Side-chain swaps in a minibinder against a Jonesia denitrificans prevent-host-death family protein

A loop proline lies at the heart of the site on the target, a prevent-host-death family protein from Jonesia denitrificans. Around it are acidic residues, two tyrosines and a histidine. The starting design, a 65-residue minibinder, meets this surface mainly with its third helix and partly with its second.

Target sequence: MYTHVQECSLVDMASVFKTNEARSAMSDVLNQARQARTPIIERGAEHYAVTEKASLLSFLNHTVEARPQVILEDGAYVLIIPGLPFASEATTIDEAVDNLMLDLREYAQDWKDVYSAAPNHVENWGLVTLISLLSDNELKEWLIDA

Starting binder sequence: MDINDITGWKKVVIELYEETGDAVKALRKLRELLEEASDDPEEVERVYRELKKWFLYEVIYGKNN

All structures are computer models, and every effect on binding is predicted by scoring them, not measured. Each variant is made from and compared with the parent sequence, meaning the best design so far. Swapped residues always belong to the binder.

The first variant, Arg28 to Asn in helix 2, is far inferior by the score. The arginine forms a salt bridge with target Glu89 and a hydrogen bond to the backbone of target Glu73. A short, neutral amide probably loses both without offering a substitute, and the binder can no longer be placed reliably.

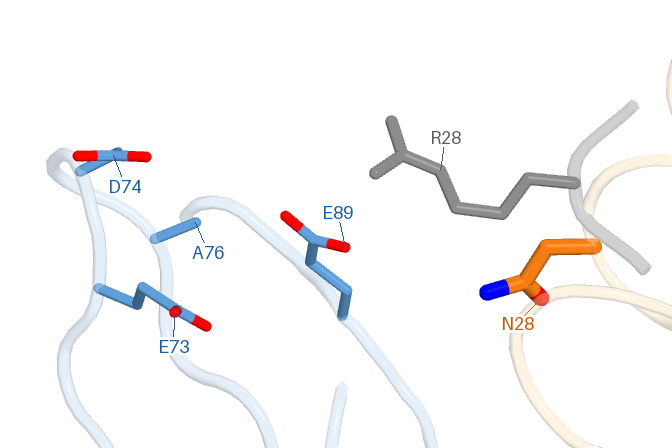
Arg28 to Asn, with the old side chain in gray, the new one in orange, and target Glu73, Asp74, Ala76 and Glu89 in blue. The close-ups each come from a single predicted structure, whose polar contacts are dashed; the text goes by what most predictions agree on, which may be fewer bonds.

Combining Asp22 to Gly with Glu58 to Tyr gives a far inferior score and no dependable complex. Asp22 sits in a loop without a lasting target contact, whereas Glu58 in helix 3 lies against target Tyr115 and hydrogen-bonds to it. Either losing that bond or loosening the loop could be responsible.

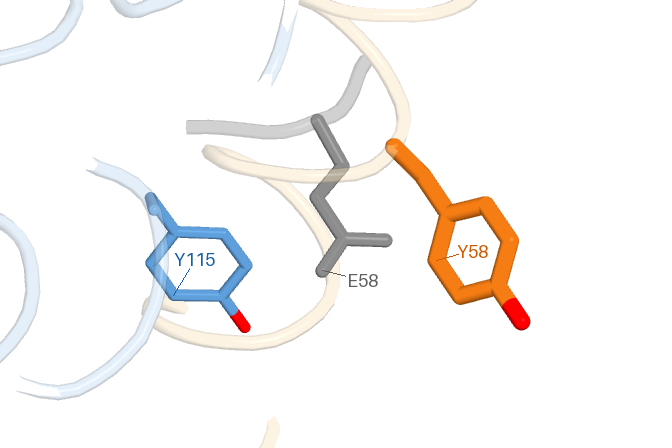
Glu58 to Tyr beside target Tyr115.

Tyr61 to Phe, in helix 3, is inferior by the score. The tyrosine rests against target Leu84, Pro85, Asn120 and His121, and its side chain hydrogen-bonds to Asn124 and the backbone of Asn120. The variant's placement is uncertain, but phenylalanine lacks only the hydroxyl, which suggests that these bonds matter.

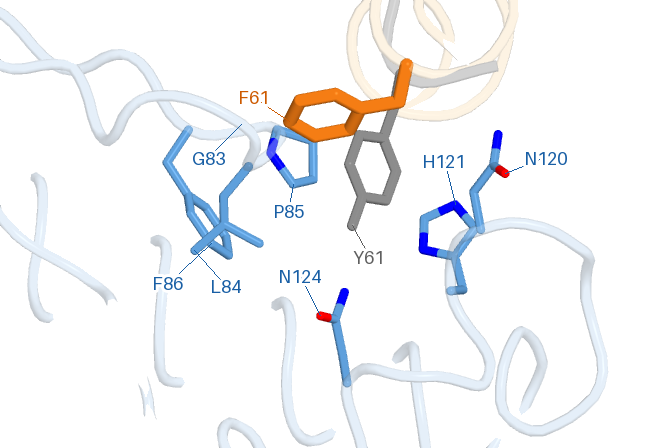
Tyr61 to Phe, overlaid on the parent's pose, near target Leu84, Pro85, Asn120, His121 and Asn124.

By the score, Lys53 to His is far inferior. This helix 3 lysine lies along target Glu106 and forms salt bridges with both Glu106 and Asp110. Histidine, shorter and mostly uncharged, is unlikely to span the two carboxylates, and the model finds no convincing arrangement.

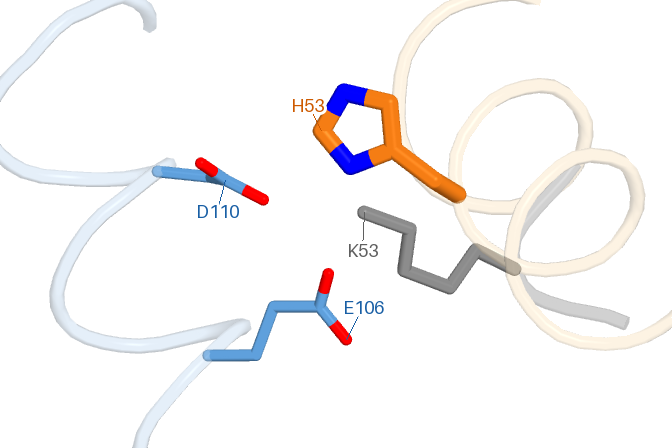
Lys53 to His beside target Glu106 and Asp110.

The swap of Leu56 to Gln is inferior by the score. From helix 3, the leucine makes a nonpolar contact with target Pro85. The new contacts cannot be trusted, but a polar amide is plausibly a poorer partner for the proline ring.

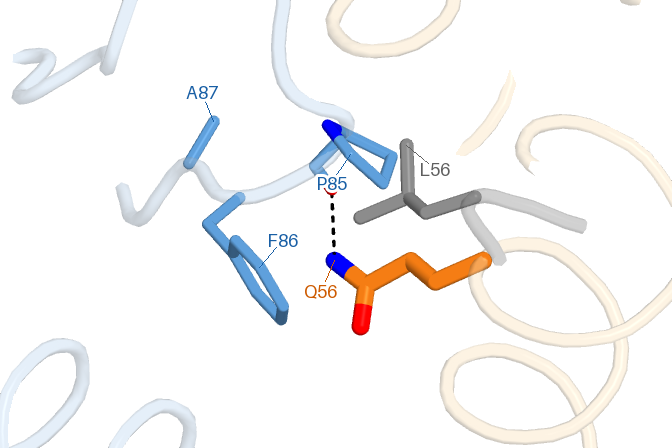
Leu56 to Gln near target Pro85, Phe86 and Ala87.

A variant carrying Tyr57 to Leu and Glu58 to Arg scores as far inferior, and its position on the target is unresolved. Tyr57, in helix 3, nestles among target Pro85, Tyr107, Asp110, Tyr115 and His121. Leucine would fill less of that space, while arginine reverses the charge beside Tyr115; the two effects cannot be separated.

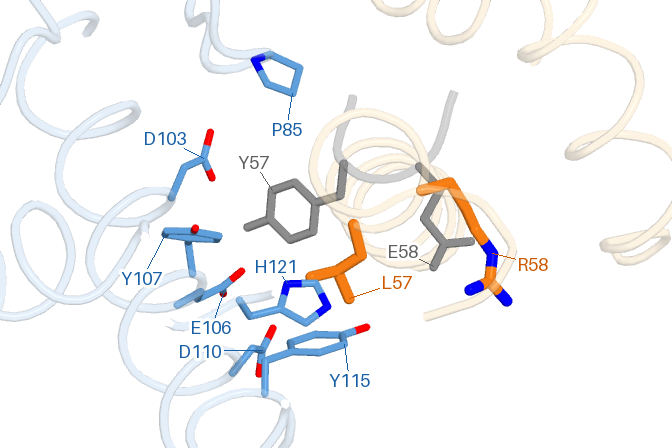
Tyr57 to Leu and Glu58 to Arg among target Pro85, Tyr107, Asp110, Tyr115 and His121.

Arg28 to His together with Tyr57 to Ala is far inferior by the score. The first swap removes the arginine that pairs with target Glu89, and the second leaves only a methyl group where a ring lay against target Pro85, Tyr107 and His121. The modelled complex is unreliable, and this variant cannot show how much each swap contributes.

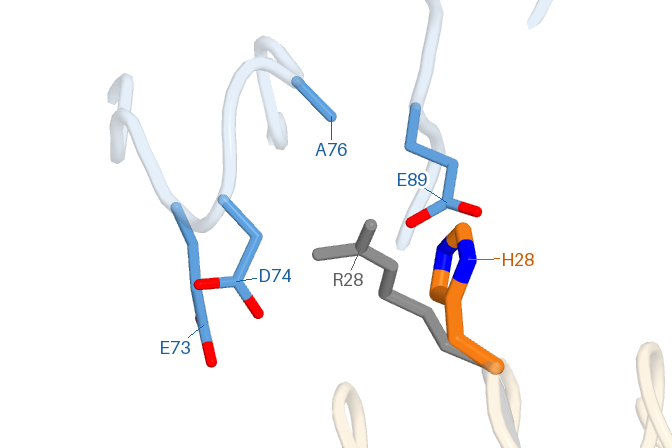
Arg28 to His, overlaid on the parent's pose, near target Glu73, Asp74 and Glu89.

On its own, Glu58 to Ala is far inferior by the score. Alanine cannot accept a side-chain hydrogen bond from target Tyr115, and no clear binding mode emerges. Since alanine generally suits helices, the missing carboxylate is a likelier cause than a damaged fold.

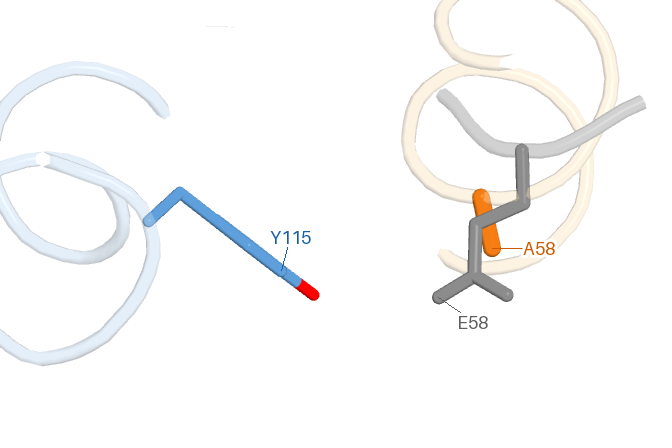
Glu58 to Ala beside target Tyr115.

Pairing Arg28 to Tyr with Tyr57 to Asp yields a far inferior score, with no trustworthy placement. Tyrosine cannot reproduce the arginine's salt bridge to target Glu89. Aspartate at position 57 would give up the ring's packing and bring a negative charge near target Asp110, so either swap, or both, could account for the drop.

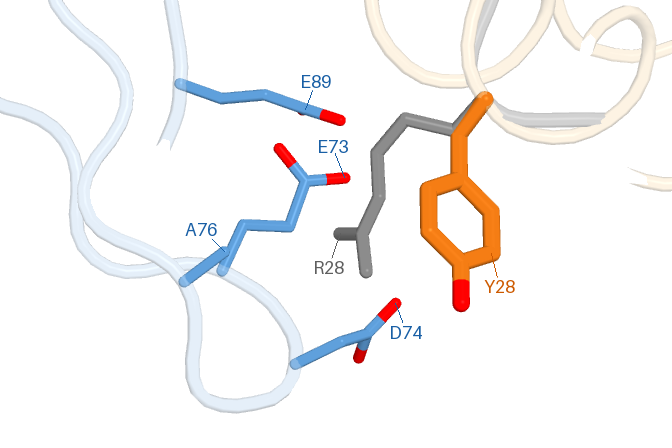
Arg28 to Tyr, overlaid on the parent's pose, near target Glu73, Asp74, Ala76 and Glu89.

Tyr57 to Arg scores about level with the parent sequence and is not carried forward. Arginine still lies against target Pro85, Tyr107 and Asp110 and adds a salt bridge to Asp110, but gives up the contacts with Tyr115 and His121. Nearby, binder Leu56 gains contact with target Ala87, binder Glu58 stops resting on target Tyr115, and binder Tyr61 loses its packing and its backbone hydrogen bond to target Asn120. The gains appear roughly to offset the losses.

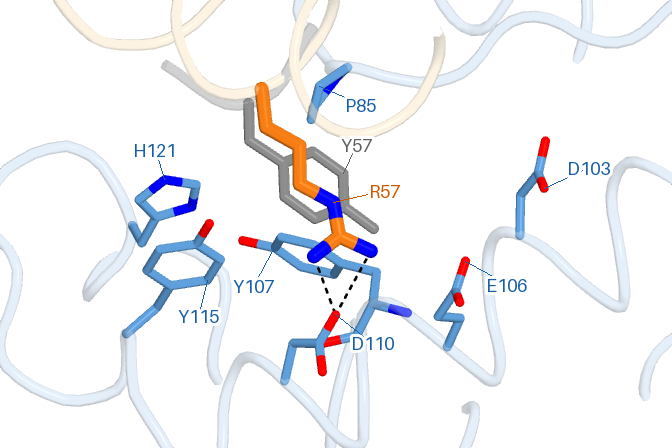
Tyr57 to Arg among target Pro85, Tyr107, Asp110, Tyr115 and His121.

With Tyr57 to Ser, the score is far inferior, and the new contacts are too uncertain to describe. Serine has a hydroxyl but little reach. Since both tyrosine and arginine extend to target Pro85, Tyr107 and Asp110, the position seems to need a side chain large enough to occupy that space.

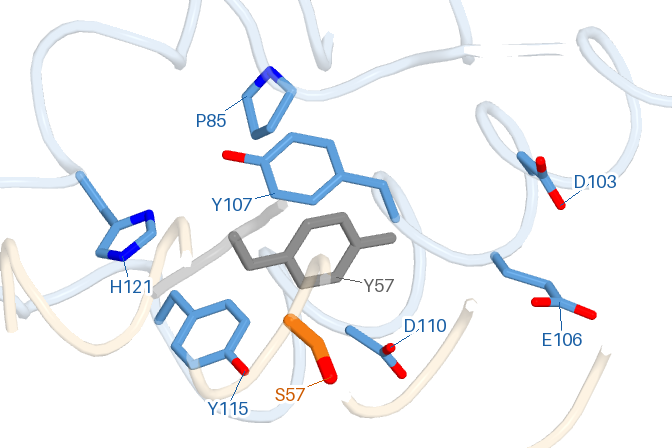
Tyr57 to Ser among target Pro85, Tyr107, Asp110, Tyr115 and His121.

The double swap of Leu56 to Phe and Glu58 to Phe is far inferior by the score and leaves the binder's position in doubt. It puts a bulkier group beside target Pro85 and removes the carboxylate that bonds to target Tyr115. The earlier alanine variant suggests that the second change could suffice, although the first may also contribute.

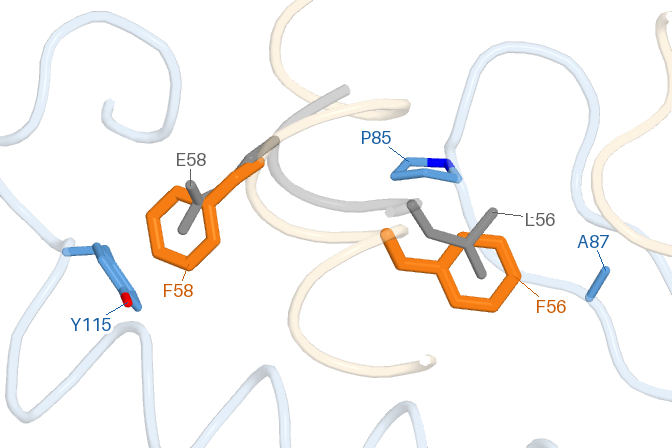
Leu56 to Phe and Glu58 to Phe near target Pro85, Ala87 and Tyr115.

Lys25 to Arg with Glu42 to Asp is superior by the score, and this variant becomes the parent sequence. In helix 2, the lysine only grazes target Glu73, whereas the arginine forms a salt bridge with it. Position 42, in helix 3, has no persistent target contact before or after. The longer reach of arginine is the more evident explanation, though neither swap is tested alone.

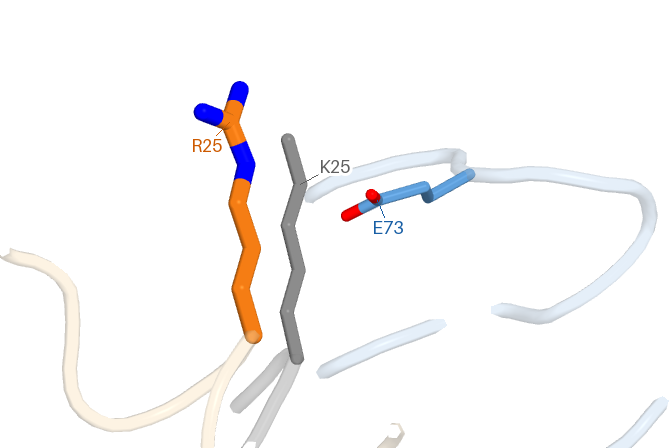
Lys25 to Arg beside target Glu73.

Lys10 to Gln, in helix 1, scores as far inferior and yields no reliable complex. The lysine has no regular partner on the target, so the contacts do not explain this result. An effect on the binder's own fold is one possibility.

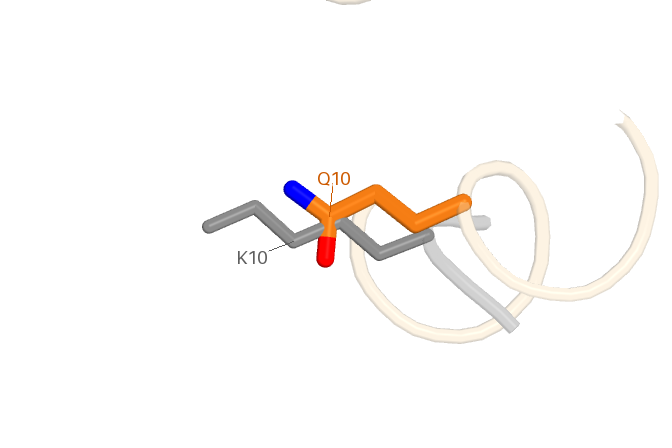
Lys10 to Gln, with no target residue near enough to be drawn.

Arg28 to His, now made alone, is superior by the score and is carried forward. In the current parent sequence the arginine has only its salt bridge to target Glu89. Histidine instead settles against target Glu73 and Asp74 and hydrogen-bonds to Asp74, although binder Glu32 now lies close to that like-charged aspartate. The compact ring may supply a fit that asparagine does not. The result also points to Tyr57 to Ala as the costly half of the earlier pair, with the caveat that the parent sequence has since changed.

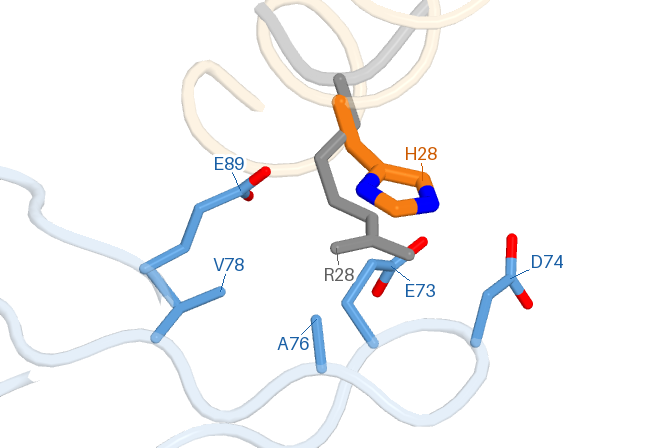
Arg28 to His near target Glu73, Asp74, Ala76, Val78 and Glu89.

By the score, Arg49 to His in helix 3 is superior, and it joins the parent sequence. The arginine forms salt bridges with target Asp103 and Glu106, while histidine lies against Glu106 and hydrogen-bonds to it. Giving up salt bridges is not an obvious gain. Binder Lys52 and Lys53 also pair with these two acids, however, so a further positive charge here may be redundant.

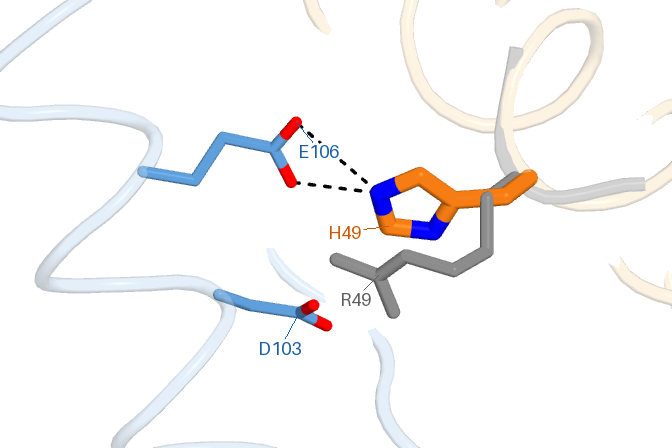
Arg49 to His beside target Asp103 and Glu106.

Glu32 to Ser, in helix 2, leaves the score essentially unchanged, and the glutamate is retained. The swap removes the negative charge near target Asp74, and serine makes no lasting contact in its place. Any repulsion is presumably mild, as it often is when a flexible side chain can turn toward water.

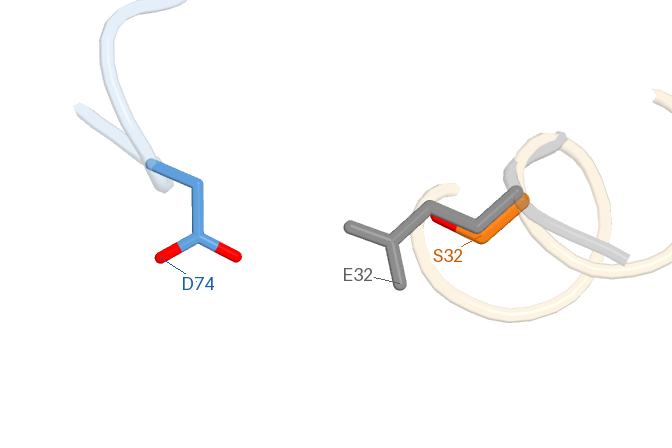
Glu32 to Ser near target Asp74.

A variant with Lys53 to His and Tyr61 to Trp is far inferior by the score and cannot be positioned with confidence. Histidine replaces the lysine that bridges target Glu106 and Asp110, a swap that was very costly alone in the starting design. Tryptophan is larger than tyrosine and lacks the hydroxyl that bonds to target Asn124, but its own effect is not isolated.

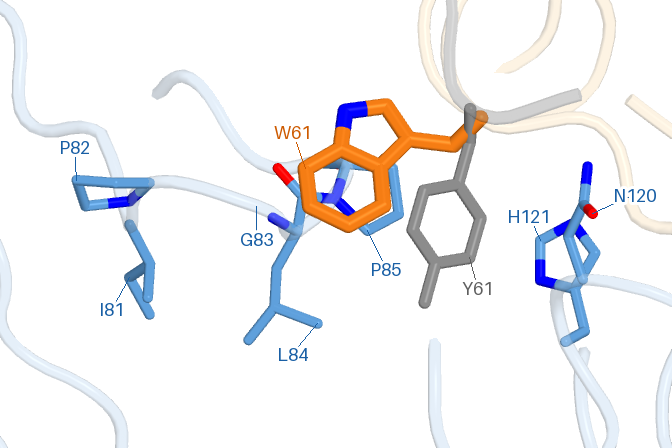
Tyr61 to Trp, overlaid on the parent's pose, near target Leu84, Pro85, Asn120 and His121.

Leu56 to Phe by itself gives a far inferior score. In this parent sequence the leucine fits against target Pro85, Phe86 and Ala87. No credible arrangement is found for phenylalanine, whose rigid ring may be too large for the space. Taken with the glutamine variant, this suggests that shape matters here as well as nonpolar character.

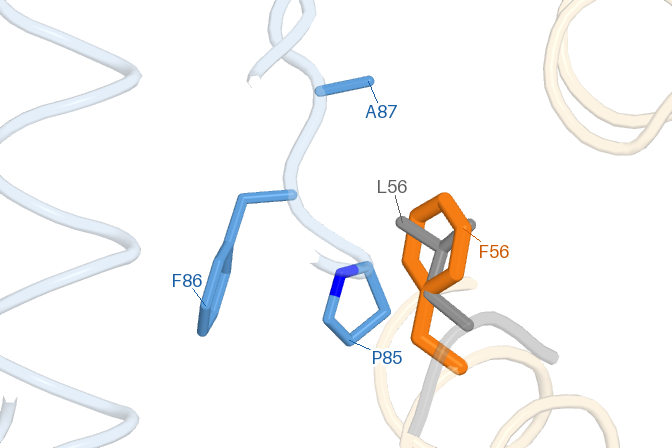
Leu56 to Phe near target Pro85, Phe86 and Ala87.

The best design overall carries Lys25 to Arg, Arg28 to His, Glu42 to Asp and Arg49 to His. It is far superior to the starting design by the score, and its interface is predicted with confidence.

Final binder sequence: MDINDITGWKKVVIELYEETGDAVRALHKLRELLEEASDDPDEVERVYHELKKWFLYEVIYGKNN

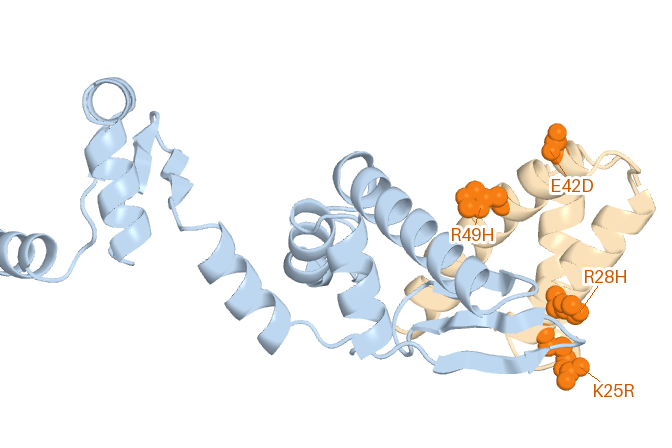
The final complex, with the target in pale blue, the binder in pale orange, and the side chains that differ from the start as orange spheres.

Against this target, the predictions favor a binder whose third helix surrounds target Pro85 with closely fitted side chains. That means leucine at binder position 56, tyrosine at 57 (with arginine about as good), and tyrosine at 61, whose hydroxyl reaches target Asn124. Beside this core, they favor lysine at 53 to bridge target Glu106 and Asp110, glutamate at 58 to bond to target Tyr115, and histidine over arginine at 49. On helix 2, the preferred design has arginine at 25 and histidine at 28 facing target Glu73 and Asp74, while binder Arg31 pairs with target Glu89.

The predictions disfavor a small side chain at binder position 57, glutamine or phenylalanine at 56, histidine at 53, asparagine at 28, and loss of the carboxylate at 58 or the hydroxyl at 61. They also favor keeping binder Lys10, although it lies away from the interface. Acidic as the site is, positive charge is not preferred everywhere: at positions 28 and 49, a histidine that packs and hydrogen-bonds scores above a salt-bridging arginine.